User: The target is a possible tRNA binding domain-containing protein from Hepatospora eriocheir, or perhaps one domain of it. The binder is a 120-residue nanobody.

Target: MSFDDICKQNLYKFINQCGLCYRTLPISLIITFIYTCNQKLDCNEVLTSKEIEDMNLVIKGDTDLNNFLYLIPKVTRICFYNIYDGHLNVIEQAFLAGVGLQMKSINEVAKEINYSSMGTIRLFQEIFKKTLKK

Starting nanobody: QVQLQESGGGLVQAGGSLRLSCAASGRTISTYDVAWFRQTPGKEREFVAAILASGGSTLYADSVKGRLTISRGNAKNTVSLQMNVLKPDDTAVYYCAAMRLSNGRLDQYWGQGTQVTVSS

Co-folded model of the target and the binder:
Amino acid sequence: MSFDDICKQNLYKFINQCGLCYRTLPISLIITFIYTCNQKLDCNEVLTSKEIEDMNLVIKGDTDLNNFLYLIPKVTRICFYNIYDGHLNVIEQAFLAGVGLQMKSINEVAKEINYSSMGTIRLFQEIFKKTLKK
Amino acid sequence: QVQLQESGGGLVQAGGSLRLSCAASGRTISTYDVAWFRQTPGKEREFVAAILASGGSTLYADSVKGRLTISRGNAKNTVSLQMNVLKPDDTAVYYCAAMRLSNGRLDQYWGQGTQVTVSS
Repeated sequence: MSFDDICKQNLYKFINQCGLCYRTLPISLIITFIYTCNQKLDCNEVLTSKEIEDMNLVIKGDTDLNNFLYLIPKVTRICFYNIYDGHLNVIEQAFLAGVGLQMKSINEVAKEINYSSMGTIRLFQEIFKKTLKK
Repeated sequence: QVQLQESGGGLVQAGGSLRLSCAASGRTISTYDVAWFRQTPGKEREFVAAILASGGSTLYADSVKGRLTISRGNAKNTVSLQMNVLKPDDTAVYYCAAMRLSNGRLDQYWGQGTQVTVSS
């Protein structure tokens, strides 16, 4: 069972309790559930050389983040495995939860949490920097 | 800061009803999503029901749909959980939580819990 399958199973357990499409849940509830779930993920994700290269392209700037959205689900799983370490601020957690777990667009998340979508490239650059320091 | 206090728990026979209340003090919770969770000894807390801040939309766990109803009080500083057709499996400590993500902060408050015991 892959790490991605484990992360999906934990969120799937929560969705089964709700009986609703998890994409429609508020981000605050998703984050609260993650903090109240006593299950830790059993495996560490390992970033491939290609993934590291692409993350560094985003960090350098002048890239269209939309070309690198494929990175976000795996980055989300890495970050939430260590969520208690306190390296991410709550805005970073909200974008990872909405985009990486709920498959919302960046604009959908920005609207939901009343955050400017104009600053999201900088936000994800910081997330990727924090992820690579691990 | 917000303080939450649950009330309304107790002992009831299967098929009976209880009404739980979650009262907030300090700040109004009308802008918060409010959820009920429940926990039996040795198990993780599980989601029961939520009422959203905006629009008052409600969400329910499948195990309680059709039997439980979450609502806000008229003053918007209480949230109630009407529990009907109770089953022994509903026995748990019930916790309310108020949640809001704003200004770079997750505000999250928990009550101390109220015991619901459903005898067969």

Where does it sit on the target?

Expert: It covers a mostly helical site around target S28, L29 and T32, flanked by loop residues P26 and I113, using all three CDRs and part of its framework. Numbering is sequential along each chain, not by an antibody scheme. All structures and binding changes here are computed, not measured in the lab.

User: Q108 in CDR3 hydrogen bonds to target T32. Is the Q108→R candidate worth pursuing for binding?

Expert: Yes, it is predicted to bind better, and it becomes the parent sequence. Arginine keeps the hydrogen bond and also rests against T32, probably helped by its longer reach. In the framework, F37 gains contact with target T32, and E44 with target Q39.

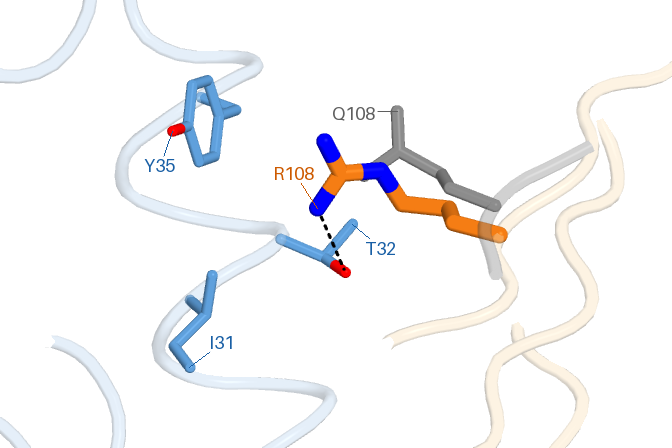
Q108→R, with the old side chain gray, the new one orange, and target I31, T32 and Y35 blue. Each close-up shows one of several predicted models, with close polar atoms joined by dashes; a bond that most other predictions lack is treated as absent in the text.

User: M99 in CDR3 lies against target S28, L29 and T32. Is M99→F deleterious to binding?

Expert: Yes, severely so in the prediction. Phenylalanine keeps only T32, while binder R108 loses that residue and binder L101 loses target I27. A rigid ring may not fit where flexible methionine does.

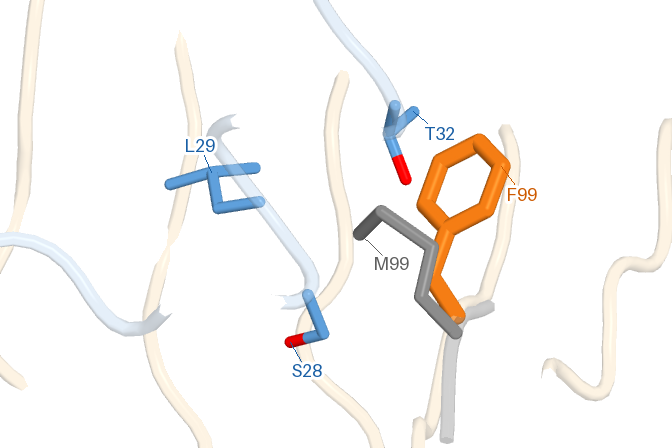
M99→F beside target S28, L29 and T32.

User: G104 in CDR3 just grazes target V90 and I91. Tighter or looser binding after G104→S?

Expert: Looser, as modelled. Serine meets I91, but binder R108 loses its hydrogen bond to target T32. Glycine may allow a loop shape that serine disturbs.

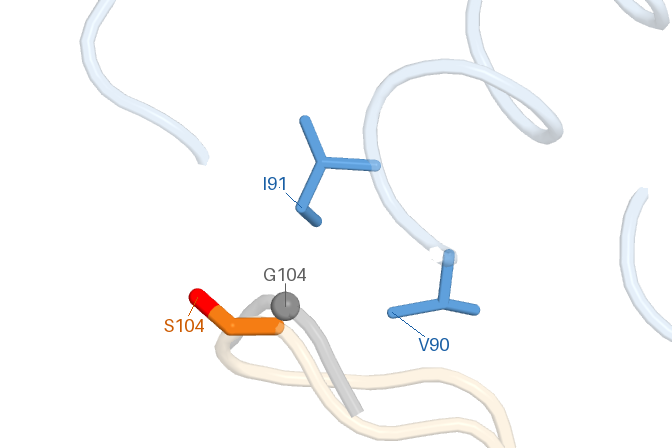
G104→S beside target V90 and I91.

User: L101 in CDR3 contacts target I27, S28 and I113. Does L101→F compromise binding relative to the parent sequence?

Expert: No, it is a predicted improvement and is carried forward. Phenylalanine keeps those contacts and adds target I31, V90 and A94, apparently filling a hydrophobic pocket more fully. The backbone hydrogen bond with target I113 shifts from binder N103 to G104.

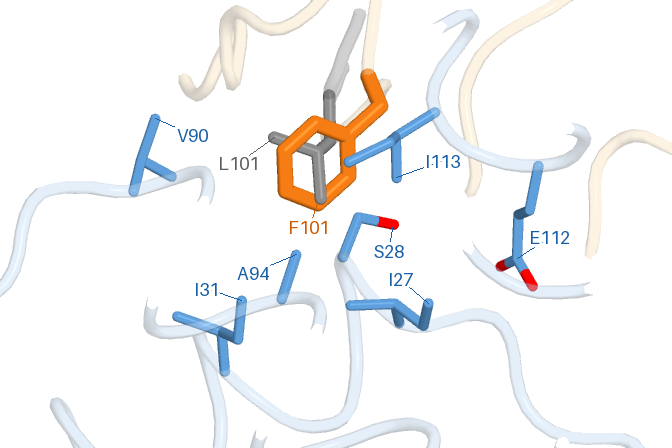
L101→F among target I27, S28, I31, V90, A94, E112 and I113.

User: If the parent sequence acquires F101→Y in that same pocket, which way does binding move?

Expert: Downward, the prediction says. Tyrosine hydrogen bonds to the backbone of target V90 but loses I31. The bond may not repay the cost of burying a hydroxyl among nonpolar groups.

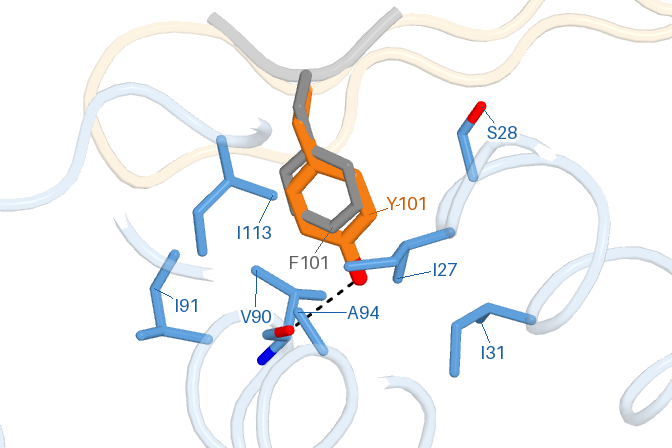
F101→Y among target I27, S28, I31, V90, I91, A94 and I113.

User: L52 in CDR2 rests on target P26. Is L52→F worth pursuing?

Expert: No, it is expected to bind worse. The ring still touches only P26, and binder E44 gains a salt bridge with target K13. These contacts don't explain the decline.

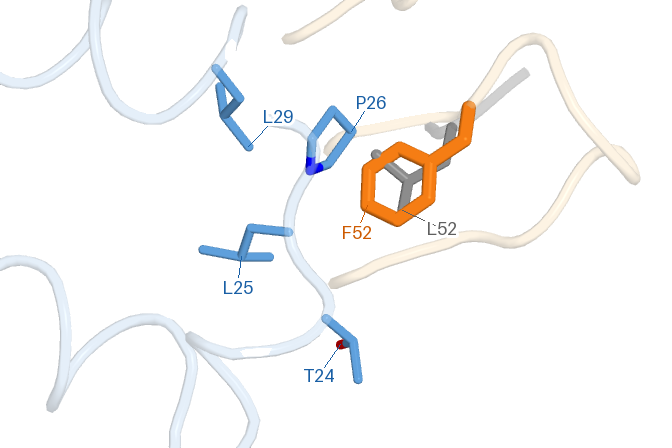
L52→F beside target T24, L25, P26 and L29.

User: Binder M99 still contacts target S28, L29 and T32. Is M99→Y deleterious?

Expert: Yes, predicted binding is far worse. The candidate cannot be placed reliably on the target, so its contacts are unknown, but the result fits a poor tolerance for rings here.

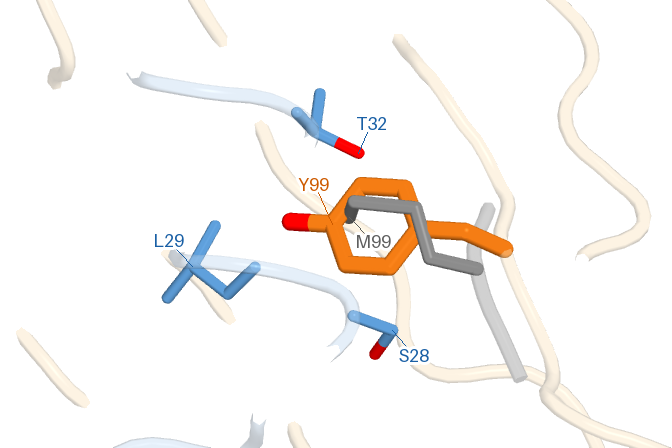
M99→Y beside target S28, L29 and T32.

User: A50 in CDR2 only brushes target L29. Tighter or looser after A50→L?

Expert: Looser, by the computation. Leucine reaches target P26, and the framework contacts rearrange, gaining target Q17 and L29 but losing contacts with F33, C37 and N38. Added bulk may shift how the nanobody sits.

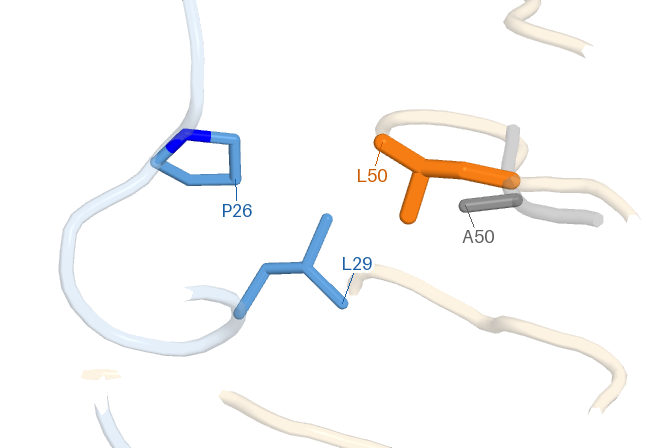
A50→L beside target P26 and L29.

User: D33 in CDR1 touches target P26 and hydrogen bonds to S28. Does D33→H compromise binding?

Expert: No, modelled binding improves, and the mutation joins the parent sequence. Histidine keeps P26 without the hydrogen bond, while binder A50 settles against target L29. A polar but largely uncharged ring may suit this spot better than a carboxylate.

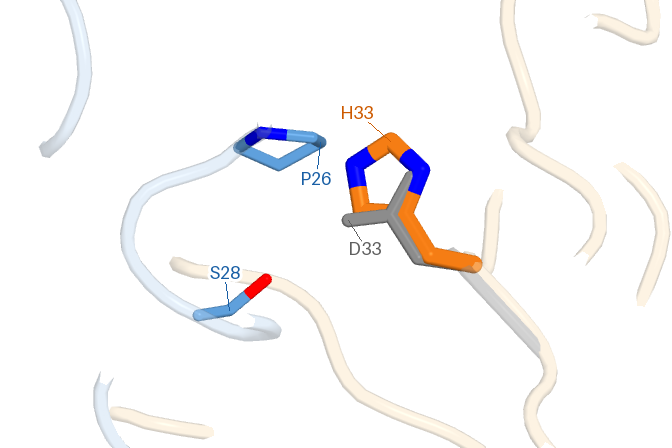
D33→H beside target P26 and S28.

User: Suppose this new parent sequence acquires M99→Y, replacing the methionine against target S28, L29 and T32. Which way does binding move?

Expert: Sharply downward in the prediction. Again no trustworthy placement emerges, so binder H33 does not appear to rescue tyrosine.

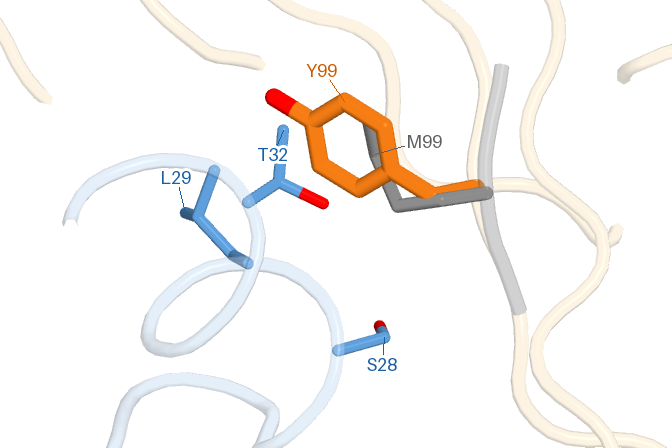
M99→Y with target S28, L29 and T32.

User: Binder H33 leans on target P26. Is H33→M worth pursuing?

Expert: No, it is predicted to bind far worse. Methionine touches target P26, S28 and L29, but binder A50 loses L29 and binder F37 loses target C37. Its extra contacts may come at its neighbours' expense.

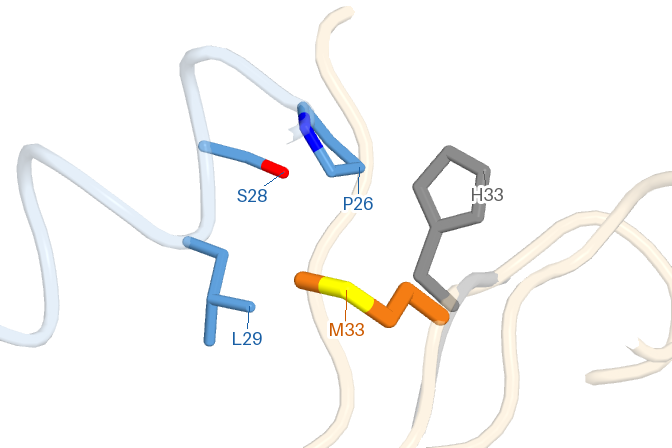
H33→M beside target P26, S28 and L29.

User: R100 in CDR3 hardly reaches target S28. Is R100→K deleterious?

Expert: No, it is about neutral as modelled, and the parent sequence keeps arginine. Lysine also just skims S28, so this charge-preserving swap probably changes little at the interface.

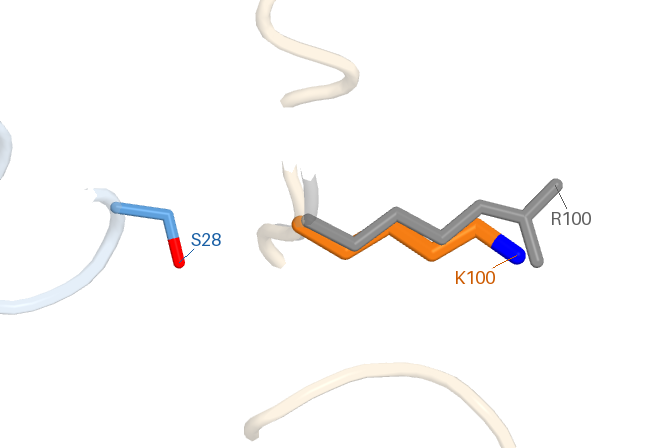
R100→K beside target S28.

User: Tighter or looser after M99→Q, at the binder position lying against target S28, L29 and T32?

Expert: Looser is the prediction. Glutamine keeps S28 and L29 and hydrogen bonds to T32. Its methionine-like shape may explain why it costs less than the rings, while its polarity seems less suited to the patch.

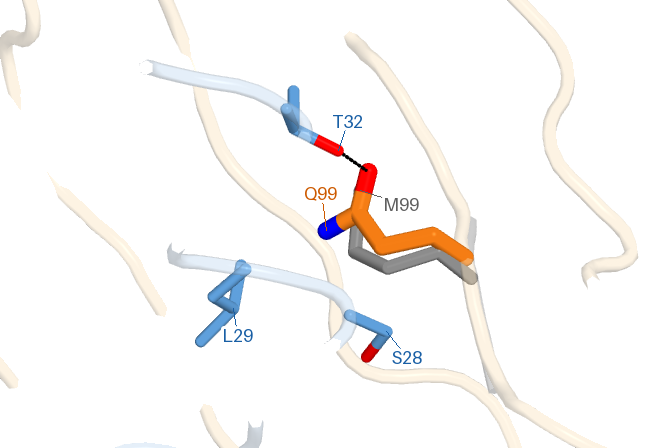
M99→Q beside target S28, L29 and T32.

User: Binder R108 both contacts and hydrogen bonds to target T32. Does R108→H compromise binding?

Expert: Yes, computed binding weakens. Histidine scarcely meets T32, and the binder's contacts from F37 to target C37 and from A50 to target L29 disappear. It probably lacks the reach of arginine or glutamine.

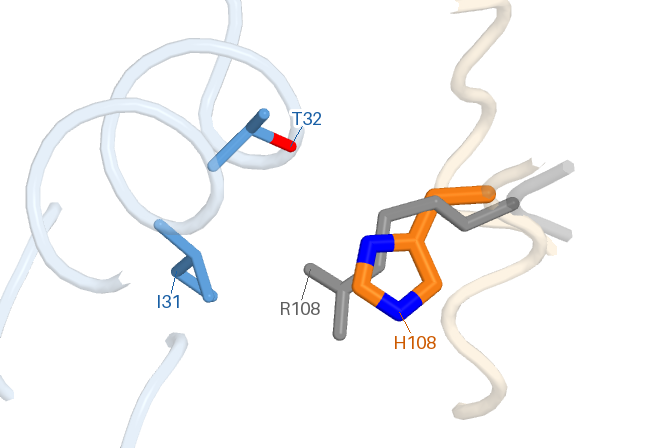
R108→H beside target I31 and T32.

User: If the parent sequence acquires H33→L, where histidine touches target P26, which way does binding move?

Expert: Far downward, as predicted. Leucine contacts target P26 and L29, and binder A50 again loses L29. As with methionine, a hydrophobic side chain here may intrude on the packing next door.

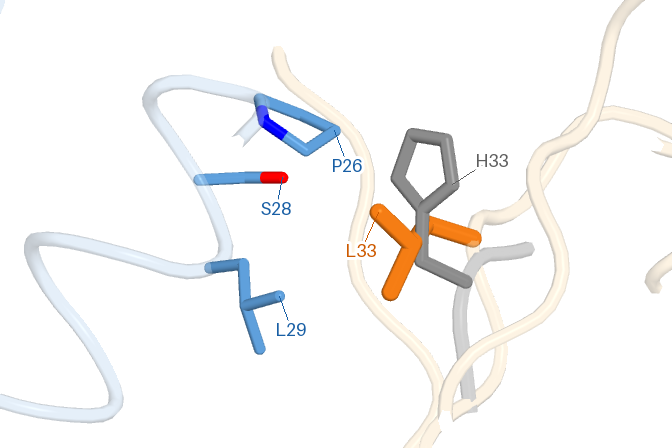
H33→L beside target P26, S28 and L29.

User: Binder F101 nestles among target I27, S28, I31, V90, A94 and I113. Is F101→S worth pursuing?

Expert: No, it is expected to bind far worse. Serine retains only I113, and binder R108 loses its hydrogen bond to target T32. A small polar residue presumably leaves the pocket mostly empty.

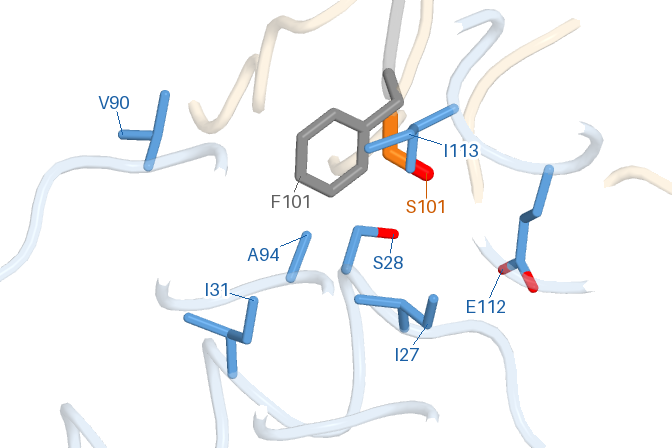
F101→S among target I27, S28, I31, V90, A94, E112 and I113.

User: Binder A50 now sits against target L29. Is A50→I deleterious?

Expert: Yes, in the prediction. Isoleucine keeps L29 and adds target P26. Framework F37 and F47 also gain L29, but the former loses target T36 and C37, and the latter target F33. Like leucine, it seems to shift the framework.

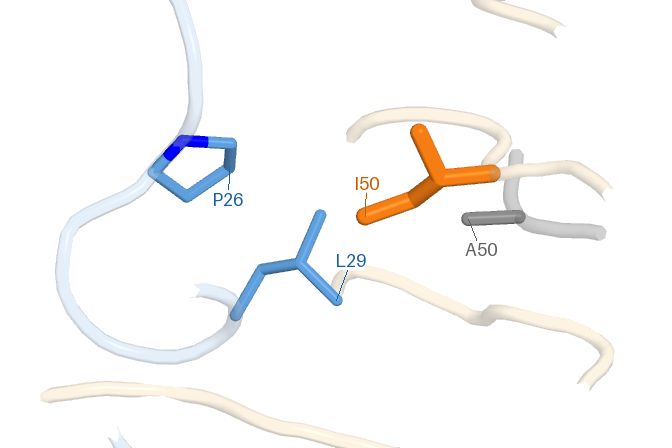
A50→I beside target P26 and L29.

User: A35 in CDR1 makes only glancing contact with target L29. Tighter or looser after A35→Y?

Expert: Much looser, as modelled. Tyrosine presses against L29, but binder F37 loses target T32, T36 and C37. The large ring probably wedges the surfaces apart.

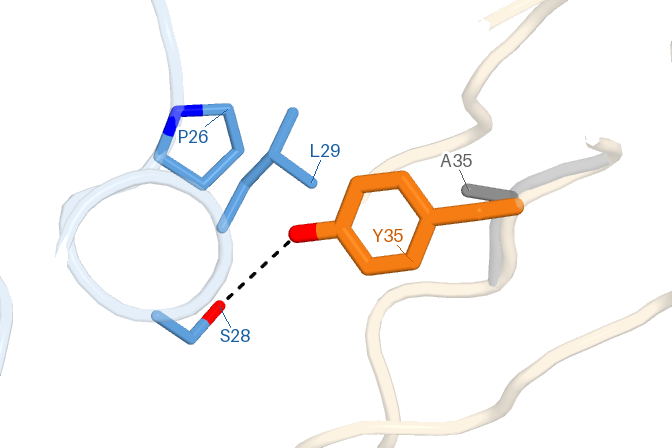
A35→Y beside target P26, S28 and L29, with the old binder laid onto the new pose.

User: Which design comes out best, and what does this target want from a binder?

Expert: The best carries D33→H, L101→F and Q108→R. It is predicted to bind far better than the start, with a confidently modelled interface.

Final nanobody: QVQLQESGGGLVQAGGSLRLSCAASGRTISTYHVAWFRQTPGKEREFVAAILASGGSTLYADSVKGRLTISRGNAKNTVSLQMNVLKPDDTAVYYCAAMRFSNGRLDRYWGQGTQVTVSS

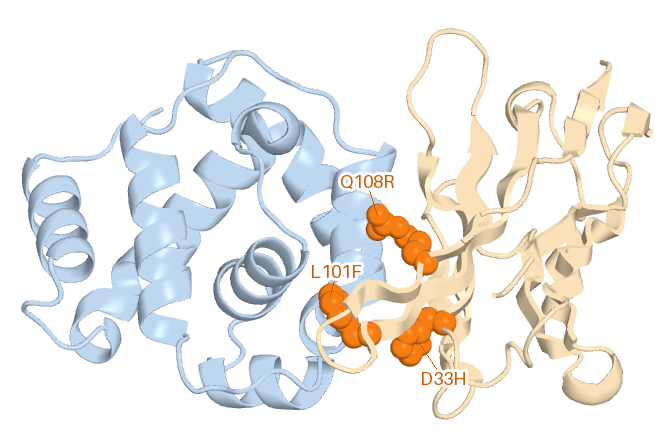
The final complex, with the target pale blue, the binder pale orange, and side chains that differ from the start as orange spheres.

In CDR3, the predictions favor a large nonpolar ring at 101, where phenylalanine fills the pocket lined by target I27, I31, V90, A94 and I113. They favor flexible, nonpolar methionine at binder 99 and a long hydrogen bond donor, arginine, at 108, both meeting target T32. At binder 33, beside target P26, histidine is preferred to aspartate, and strongly preferred to methionine or leucine.

The framework shares the interface, with F37, F47 and W110 covering target T32, F33, T36 and C37. Keeping binder 35 and 50 as small as alanine appears to preserve that fit, and binder L52 and G104 each fare better than the replacement tried.

The predictions argue against aromatic rings at binder 99, polar groups at 101, and added bulk at 35 or 50. A new contact or hydrogen bond alone is a poor guide, since several candidates gain one while losing contacts elsewhere and are predicted to bind worse.